# Nanobody mutations against a Sphingomonas acyl carrier protein

The site on this acyl carrier protein, from an unclassified Sphingomonas, mixes two kinds of chemistry. Its largely helical surface sets leucine and methionine side chains among aspartates and glutamates, so a binder has to cover greasy patches without leaving nearby charges stranded. All structures and outcomes here are computed predictions, not laboratory measurements.

Target sequence, possibly one domain of the protein: MIARQWLEESTVSILGCDPAKVTDSAELERDLGADSLDFLEIFMTAEDHFKIEIADDELTSVKSFGQAVALIESKVAPE

Starting nanobody: QVQLQESGGGLVQAGGSLRLSCAASGNTDDFRVAGWYRQAPGKEREFVAAIRWRGITGYADSVKGRFTISRDNAKNTVYLQMNSLKPEDTAVYYCASGAKRYWGQGTQVTVSS

Modelled complex:
Amino acid sequence: MIARQWLEESTVSILGCDPAKVTDSAELERDLGADSLDFLEIFMTAEDHFKIEIADDELTSVKSFGQAVALIESKVAPE
Amino acid sequence: QVQLQESGGGLVQAGGSLRLSCAASGNTDDFRVAGWYRQAPGKEREFVAAIRWRGITGYADSVKGRFTISRDNAKNTVYLQMNSLKPEDTAVYYCASGAKRYWGQGTQVTVSS
């Protein structure tokens, strides 16, 4: 949950979108108004904050906020 | 804290090609995600293309298949290869980075019919 809350706040800050629209099914580009620079910036900012690396092939399948959260969480809390 | 300088604009006939360059100096951490925007007279600035330092790219629908963004990380430079140019591509093209905090001064592209 810490990663989710931070990512929600970061996404709202970068996109300037309504926080109420940032749902798990909301697509960053289609639904929240991100252009591709915004999309890539969201993940770069997360990499910096959480000290993680996200490979290009991991990003190509991410469309929704929920998918973004799941990807970040998979890298932040290694077992 | 990055400075951006565009180059490569000019006058070209419809169907032609141009290659724009955006050279970055200063803090290259702010250039890891970079892109191109354009603004035609009397219109709002619009997204064209973006690239991550590792190579993943994104494009506006209006330019897909015609424009290609690339980068040379050793030179801290991002390129926009523009093919099959149309008069509606006429605009000042801007390089941007750092979540759109940093912008170059722009380079004019004019496509004549």
């Amino acid at each position: 949950m810490i990663a989710r809350q931070w990512l929600e706040e970061s996404t709202v800050s970068i996109l300037g979108c309504d926080p109420a629209k940032v749902t798990d099914s909301a697509e960053l580009e289609r639904d929240l108004g991100a252009d591709s620079l915004d999309f890539l910036e969201i993940f770069m900012t997360a990499e910096d904050h959480f000290k993680i690396e996200i490979a290009d092939d991991e990003l190509t399948s991410v469309k929704s906020f929920g998918q973004a959260v799941a990807l970040i969480e998979s890298k932040v809390a290694p077992e | 804290q990055v400075q951006l300088q565009e180059s490569g604009g000019g006058l070209v006939q419809a169907g032609g090609s141009l290659r724009l360059s955006c050279a970055a100096s200063g803090n290259t951490d702010d250039f890891r995600v970079a892109g191109w925007y354009r603004q035609a007279p009397g219109k709002e600035r619009e997204f064209v293309a973006a690239i991550r330092w590792r190579g993943i790219t994104g494009y506006a629908d209006s330019v897909k298949g015609r424009f290609t963004i690339s980068r040379d990380n050793a030179k801290n430079t991002v390129y926009l290869q523009m093919n099959s140019l149309k008069p509606e591509d006429t605009a000042v093209y801007y390089c941007a980075s750092g979540a759109k905090r940093y912008w170059g001064q722009g380079t004019q592209v004019t496509v004549s019919s």

Numbering runs sequentially along each chain, not by an antibody scheme. All mutations are in the binder. Each variant is made from and compared with the parent, the best design so far.

Variant 1. Gly55 to Ile changes a CDR2 residue that only grazes target Asp56. The predicted outcome is a loss of binding. No reliable pose emerges; the loop may need glycine's flexibility or small size.

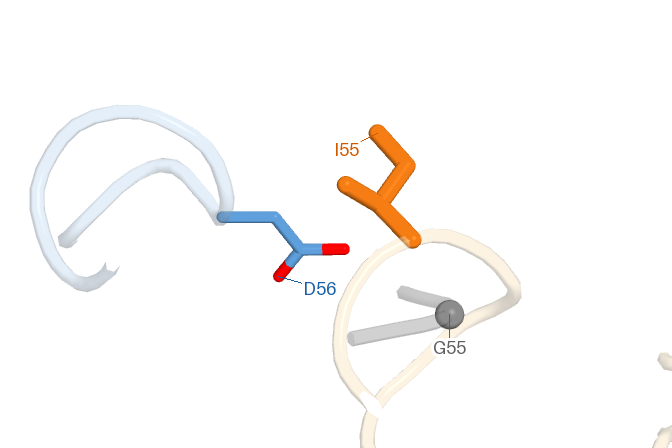
Gly55 to Ile near target Asp56, with the old side chain gray, the new one orange and target residues blue. Only one of the repeated predictions is pictured each time, with dashes for its possible hydrogen bonds; the text goes by what most predictions agree on, which may be fewer bonds.

Variant 2. Arg32 to Lys alters a CDR1 residue that lies against target Met44 and forms a salt bridge with Asp48. Predicted affinity decreases, and the binding mode is uncertain. Lysine keeps the charge, so arginine's reach or its flat guanidinium group probably matters too.

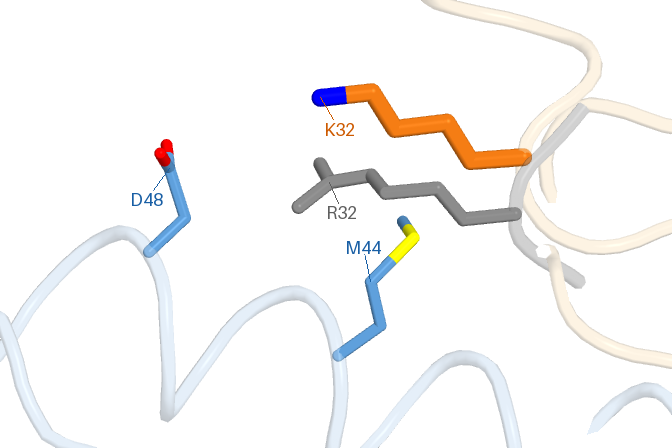
Arg32 to Lys, with target Met44 and Asp48.

Variant 3. Ala99 to Tyr enlarges a CDR3 residue that contacts target Glu41, partly through a backbone hydrogen bond. Modelled binding holds steady, and the parent stays. The tyrosine rests on target Met44 and Thr45 instead. Binder Arg101 gains salt bridges to target Asp38 and Glu41, while binder Lys100 loses those to Asp35 and Asp38, so gains and losses may cancel.

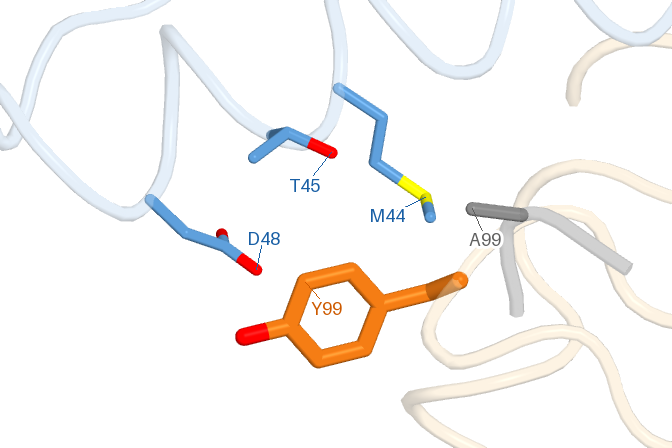
Ala99 to Tyr, with the old binder laid onto the new pose beside target Met44, Thr45 and Asp48.

Variant 4. Gly58 to Gln adds a side chain where CDR2 brushes target Ser36. Expected affinity is compromised. The complex cannot be placed with confidence, possibly because there is little room here.

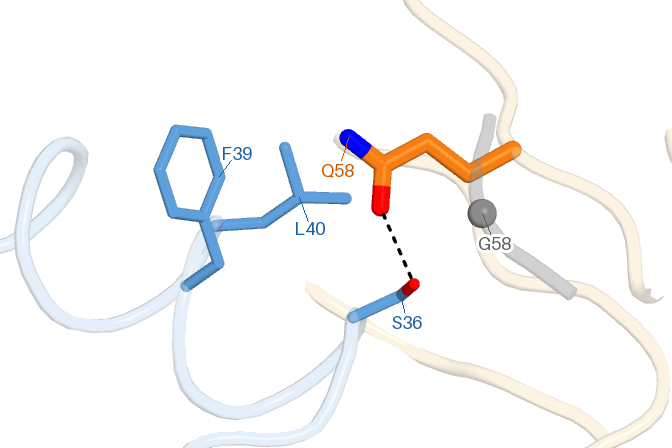
Gly58 to Gln, with target Ser36, Phe39 and Leu40.

Variant 5. Asp29 to Tyr replaces a CDR1 acid in marginal contact with target Met44. In a word, the prediction is neutral, and the parent stays. The tyrosine leans on target Asp48 and hydrogen-bonds to it, but such a peripheral bond may be worth little more than one to water.

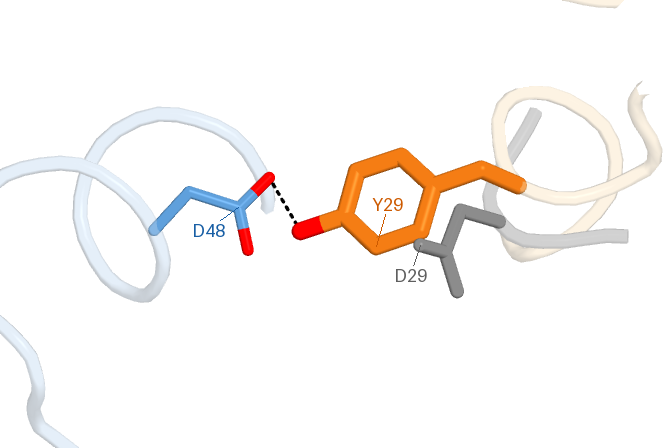
Asp29 to Tyr, with target Asp48.

Variant 6. Ala96 to Val enlarges a CDR3 residue just within reach of target Leu37. Once it is made, the predicted interaction is preserved, and the parent is kept. Valine fits against that leucine, while binder Arg54 loses its packing on target Glu53. The extra hydrophobic contact seems tolerated but unnecessary.

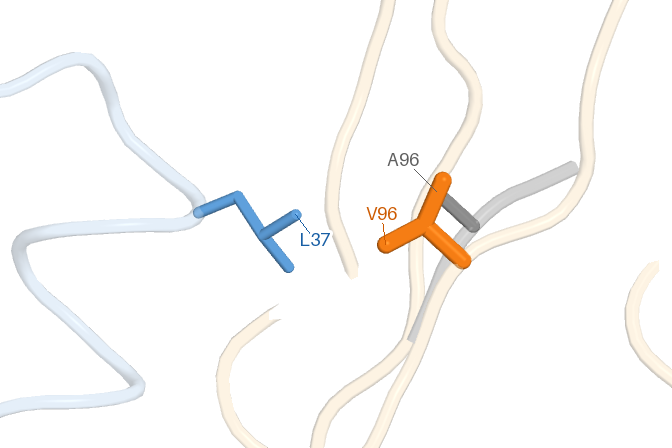
Ala96 to Val, with target Leu37.

Variant 7. Gly35 to Gln comes with Ile56 to Val. The CDR1 glycine skims target Leu37; the CDR2 isoleucine covers target Leu40, Asp56 and Leu59, with a backbone hydrogen bond to Asp56. The predicted outcome is a large loss of binding, with no dependable pose. Crowding by glutamine, poorer coverage by valine, or both could be responsible.

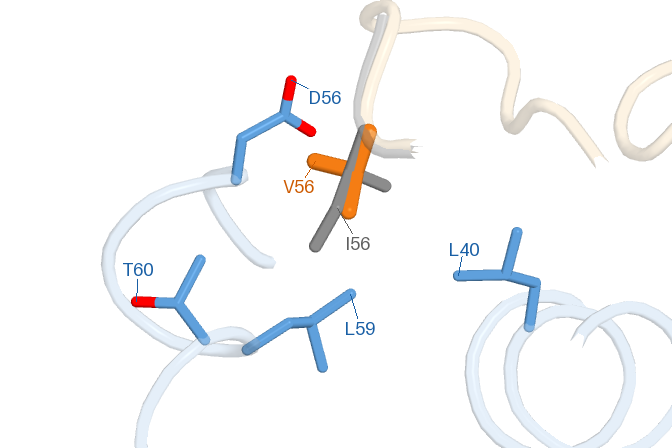
Ile56 to Val, laid onto the earlier pose beside target Leu40, Asp56, Leu59 and Thr60.

Variant 8. Arg52 to Leu is paired with Ala99 to Tyr, at the contact with target Glu41. The CDR2 arginine lies on target Leu40 and Leu59, forms salt bridges with Glu47 and Asp56, and hydrogen-bonds to the Ile54 backbone. Predicted affinity decreases sharply, and the pose is unresolved. Tyr99 alone is neutral, which points to the loss of arginine: leucine cannot replace its polar bonds.

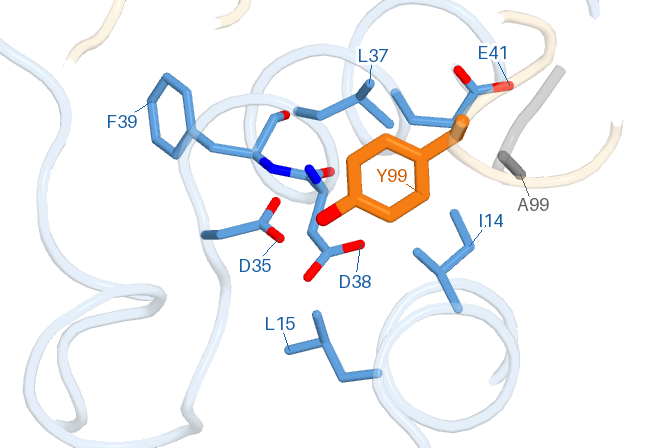
Ala99 to Tyr, laid onto the earlier pose near target Ile14, Leu37, Asp38 and Glu41.

Variant 9. Arg52 to Asn, again with Ala99 to Tyr, changes the same contacts with target Glu47, Asp56, Glu41 and their neighbours. Modelled binding worsens, without a trustworthy pose. Asparagine is polar but short and uncharged, suggesting that this site needs length and positive charge.

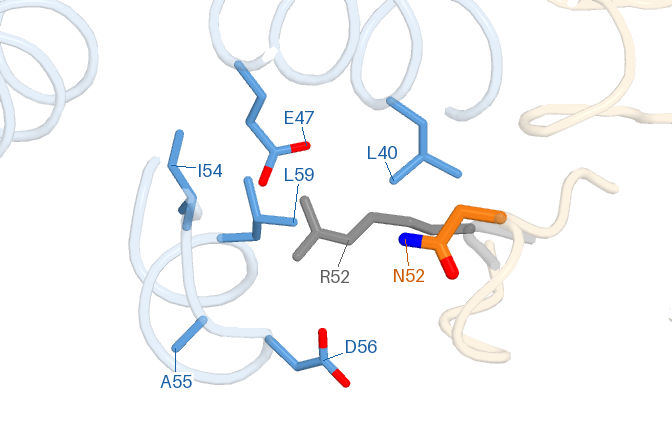
Arg52 to Asn, with target Leu40, Glu47, Ile54, Asp56 and Leu59.

Variant 10. Arg32 to Gln changes the partner of target Met44 and Asp48, and Val33 to Ser changes its CDR1 neighbour, which nestles among target Leu37, Leu40 and Met44. Expected affinity is severely compromised, and no clear pose is found. A salt bridge and a hydrophobic contact are removed together, so their shares cannot be separated.

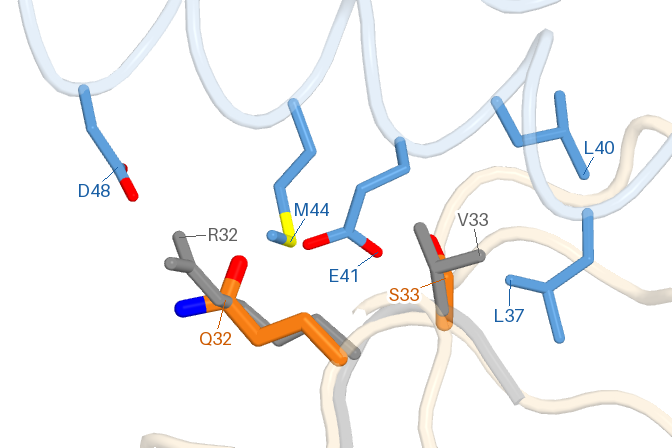
Val33 to Ser and Arg32 to Gln, laid onto the earlier pose beside target Leu37, Leu40, Met44 and Asp48.

Variant 11. Arg32 to Leu puts a hydrocarbon side chain at the contact with target Met44 and Asp48. In a word, the prediction is worse, and the pose is uncertain. Leucine might suit the methionine but offers the acid nothing. Taken with the lysine result, this suggests that neither greasiness nor charge alone suffices.

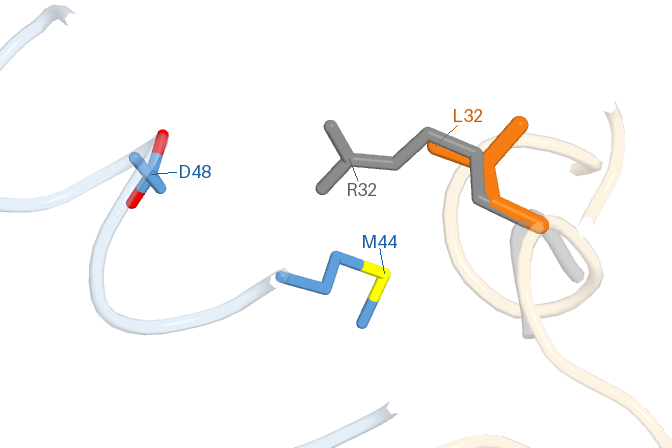
Arg32 to Leu, with target Met44 and Asp48.

Variant 12. Ile56 to His changes the residue covering target Leu40, Asp56 and Leu59. Once it is made, the predicted interaction is greatly strengthened, and this variant becomes the parent. Histidine keeps the old contacts, reaches target Thr60 and adds a hydrogen bond to the Asp56 backbone. Binder Arg54 also gains a salt bridge to target Glu47. The ring may fit this partly polar patch better than isoleucine, which branches close to the backbone.

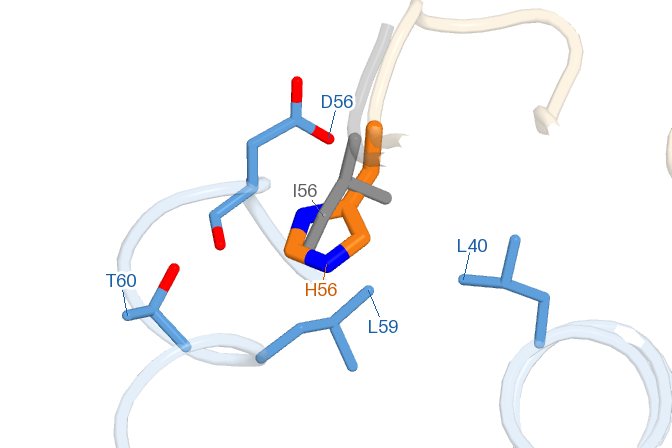
Ile56 to His, with target Leu40, Asp56, Leu59 and Thr60.

Variant 13. Gly98 to Tyr and Ala99 to Tyr change adjacent CDR3 residues that touch target Glu41, the glycine only lightly. The predicted outcome is a gain in binding, and both are carried forward. Both tyrosines bond to Glu41 through their backbones. Tyr99 also packs against target Ile14, Glu41 and Met44 and hydrogen-bonds to Thr45, while binder Val33 now reaches Glu41. Tyr99 is neutral on the earlier parent, so Tyr98 may help position it, though the mutations are not separated here.

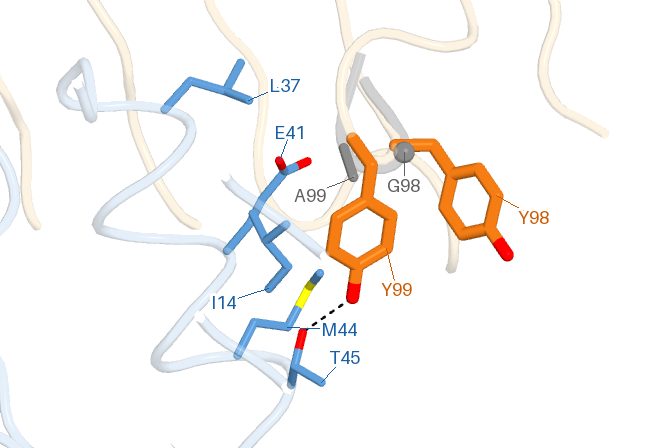
Gly98 to Tyr and Ala99 to Tyr, with target Ile14, Leu37, Glu41, Met44 and Thr45.

Variant 14. Arg32 to Gln, at target Met44 and Asp48, is combined with Ala96 to Gly, at the fringe of target Leu37. Predicted affinity falls steeply, with no convincing pose. Losing the salt bridge would fit the earlier results, but glycine may also loosen CDR3.

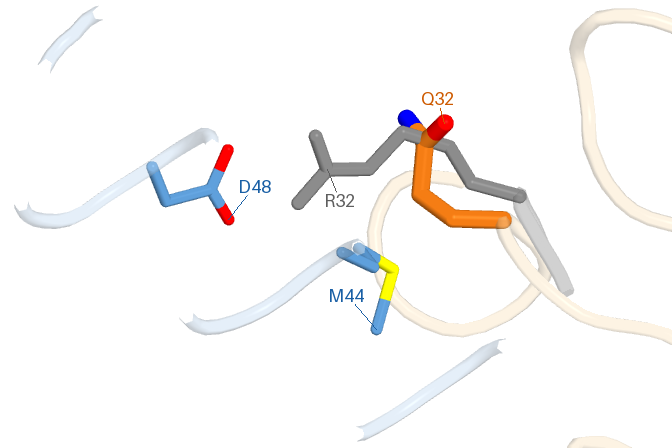
Arg32 to Gln, laid onto the earlier pose beside target Met44 and Asp48.

Variant 15. Ala50 to Gly trims a CDR2 residue seated on target Ser36 and Leu37, and Tyr98 to Asp changes one whose backbone bonds to target Glu41. Modelled binding worsens greatly, and the pose is undetermined. Glycine could leave a cavity, and aspartate could be repelled by the acidic surface; neither is tested alone.

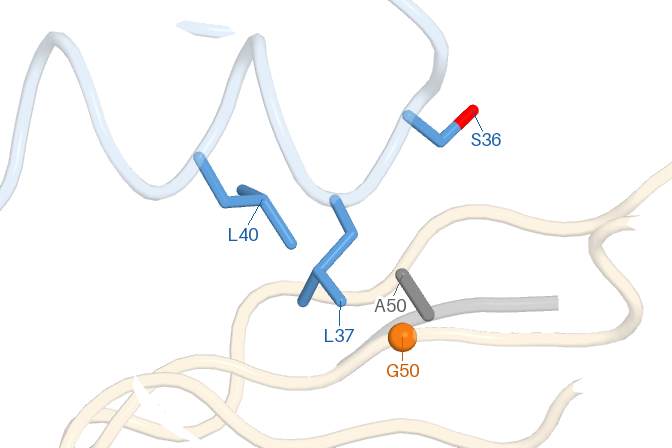
Ala50 to Gly, with target Ser36, Leu37 and Leu40.

Variant 16. Arg32 to Leu, at target Met44 and Asp48, is joined by Ala34 to Val, a CDR1 position that hardly meets target Leu37. Expected affinity is heavily compromised, and no firm pose results. Leu32 is already unfavorable on the earlier parent, and valine's contribution is unknown.

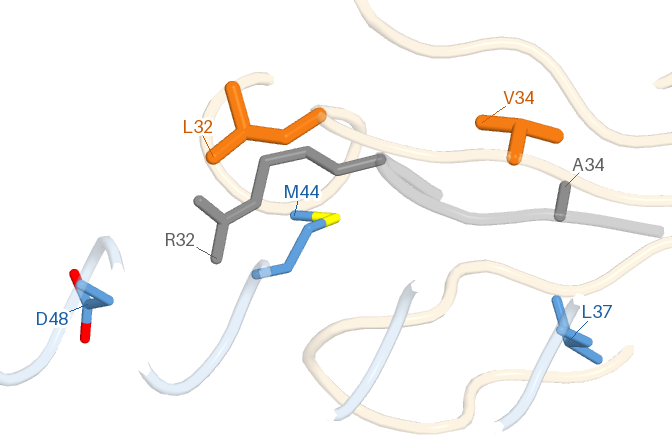
Arg32 to Leu and Ala34 to Val, with target Leu37, Met44 and Asp48.

Variant 17. His56 to Leu comes with Thr57 to Ala. The histidine covers target Leu40, Asp56 and Leu59 and hydrogen-bonds to Asp56; the threonine has no lasting target contact. In a word, the prediction is better, and this becomes the parent. Leucine keeps the packing and its backbone bond but lacks histidine's additional bond. Ala57 stays clear of the target, and binder Arg52 leaves target Leu59. These contacts do not explain the gain, which could come from either mutation.

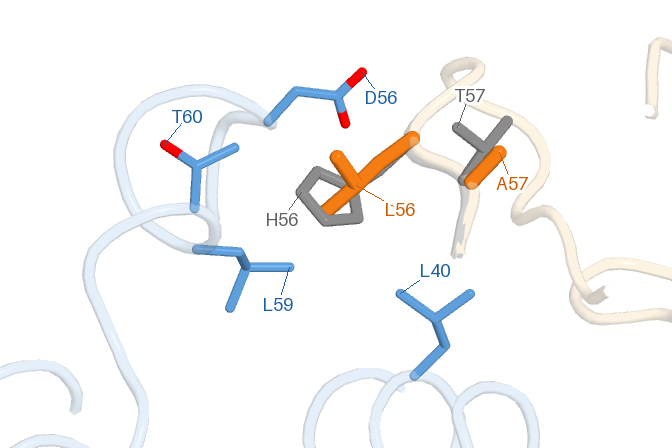
His56 to Leu and Thr57 to Ala, with target Leu40, Asp56, Leu59 and Thr60.

Variant 18. Ala34 to Met and Gly58 to Leu enlarge residues that graze target Leu37 and Ser36, respectively. Once they are made, the predicted interaction is undermined. Met34 remains marginal, while Leu58 presses on target Ser36 and Leu40. Binder Leu56 trades target Leu40 for Thr60, and binder Arg52 regains target Leu59. Bulk at position 58 may displace CDR2, consistent with the glutamine result, although Met34 could contribute.

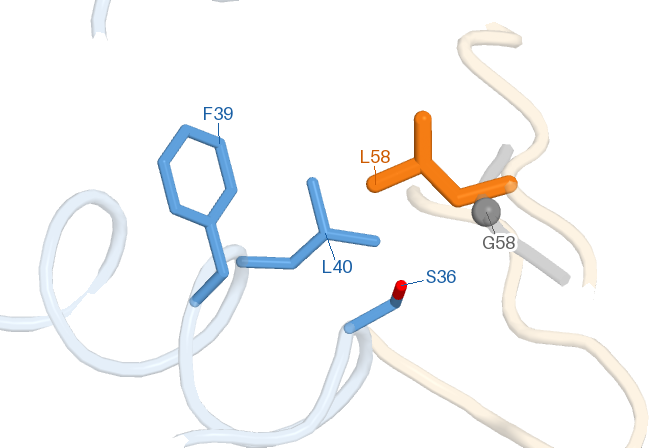
Gly58 to Leu, with target Ser36, Phe39 and Leu40.

## The resulting design

The best design is variant 17, which carries Ile56 to Leu, Thr57 to Ala, Gly98 to Tyr and Ala99 to Tyr. It has a confidently modelled interface and is predicted to bind far better than the start.

Final sequence: QVQLQESGGGLVQAGGSLRLSCAASGNTDDFRVAGWYRQAPGKEREFVAAIRWRGLAGYADSVKGRFTISRDNAKNTVYLQMNSLKPEDTAVYYCASYYKRYWGQGTQVTVSS

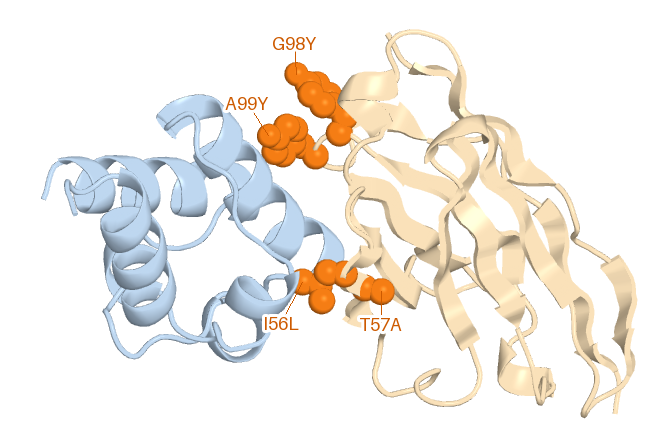
The final complex, with the target pale blue, the binder pale orange and side chains that differ from the start as orange spheres.

The predictions favor a hydrophobic center ringed by positive charge. Binder Val33, Ala50, Trp53 and Leu56 cover target Leu37, Leu40, Met44 and Leu59. Arginine is preferred at binder position 32, facing target Asp48, and at 52, between target Glu47 and Asp56. Binder Arg54 pairs with target Glu47 and Glu53, and binder Lys100 with target Asp35 and Asp38. Framework Tyr37 and Phe47 also meet target Asp35, although these last four binder positions go untested.

Binder position 56 does well with histidine, or with leucine alongside Ala57, each keeping the backbone bond to target Asp56. Paired tyrosines at 98 and 99 suit the area around target Glu41. The predictions argue against replacing Arg32 or Arg52 and against adding bulk at Gly55 or Gly58. On evidence from paired mutations only, they also discourage trimming Val33 or Ala50, enlarging Ala34 or Gly35, and placing an acid at position 98.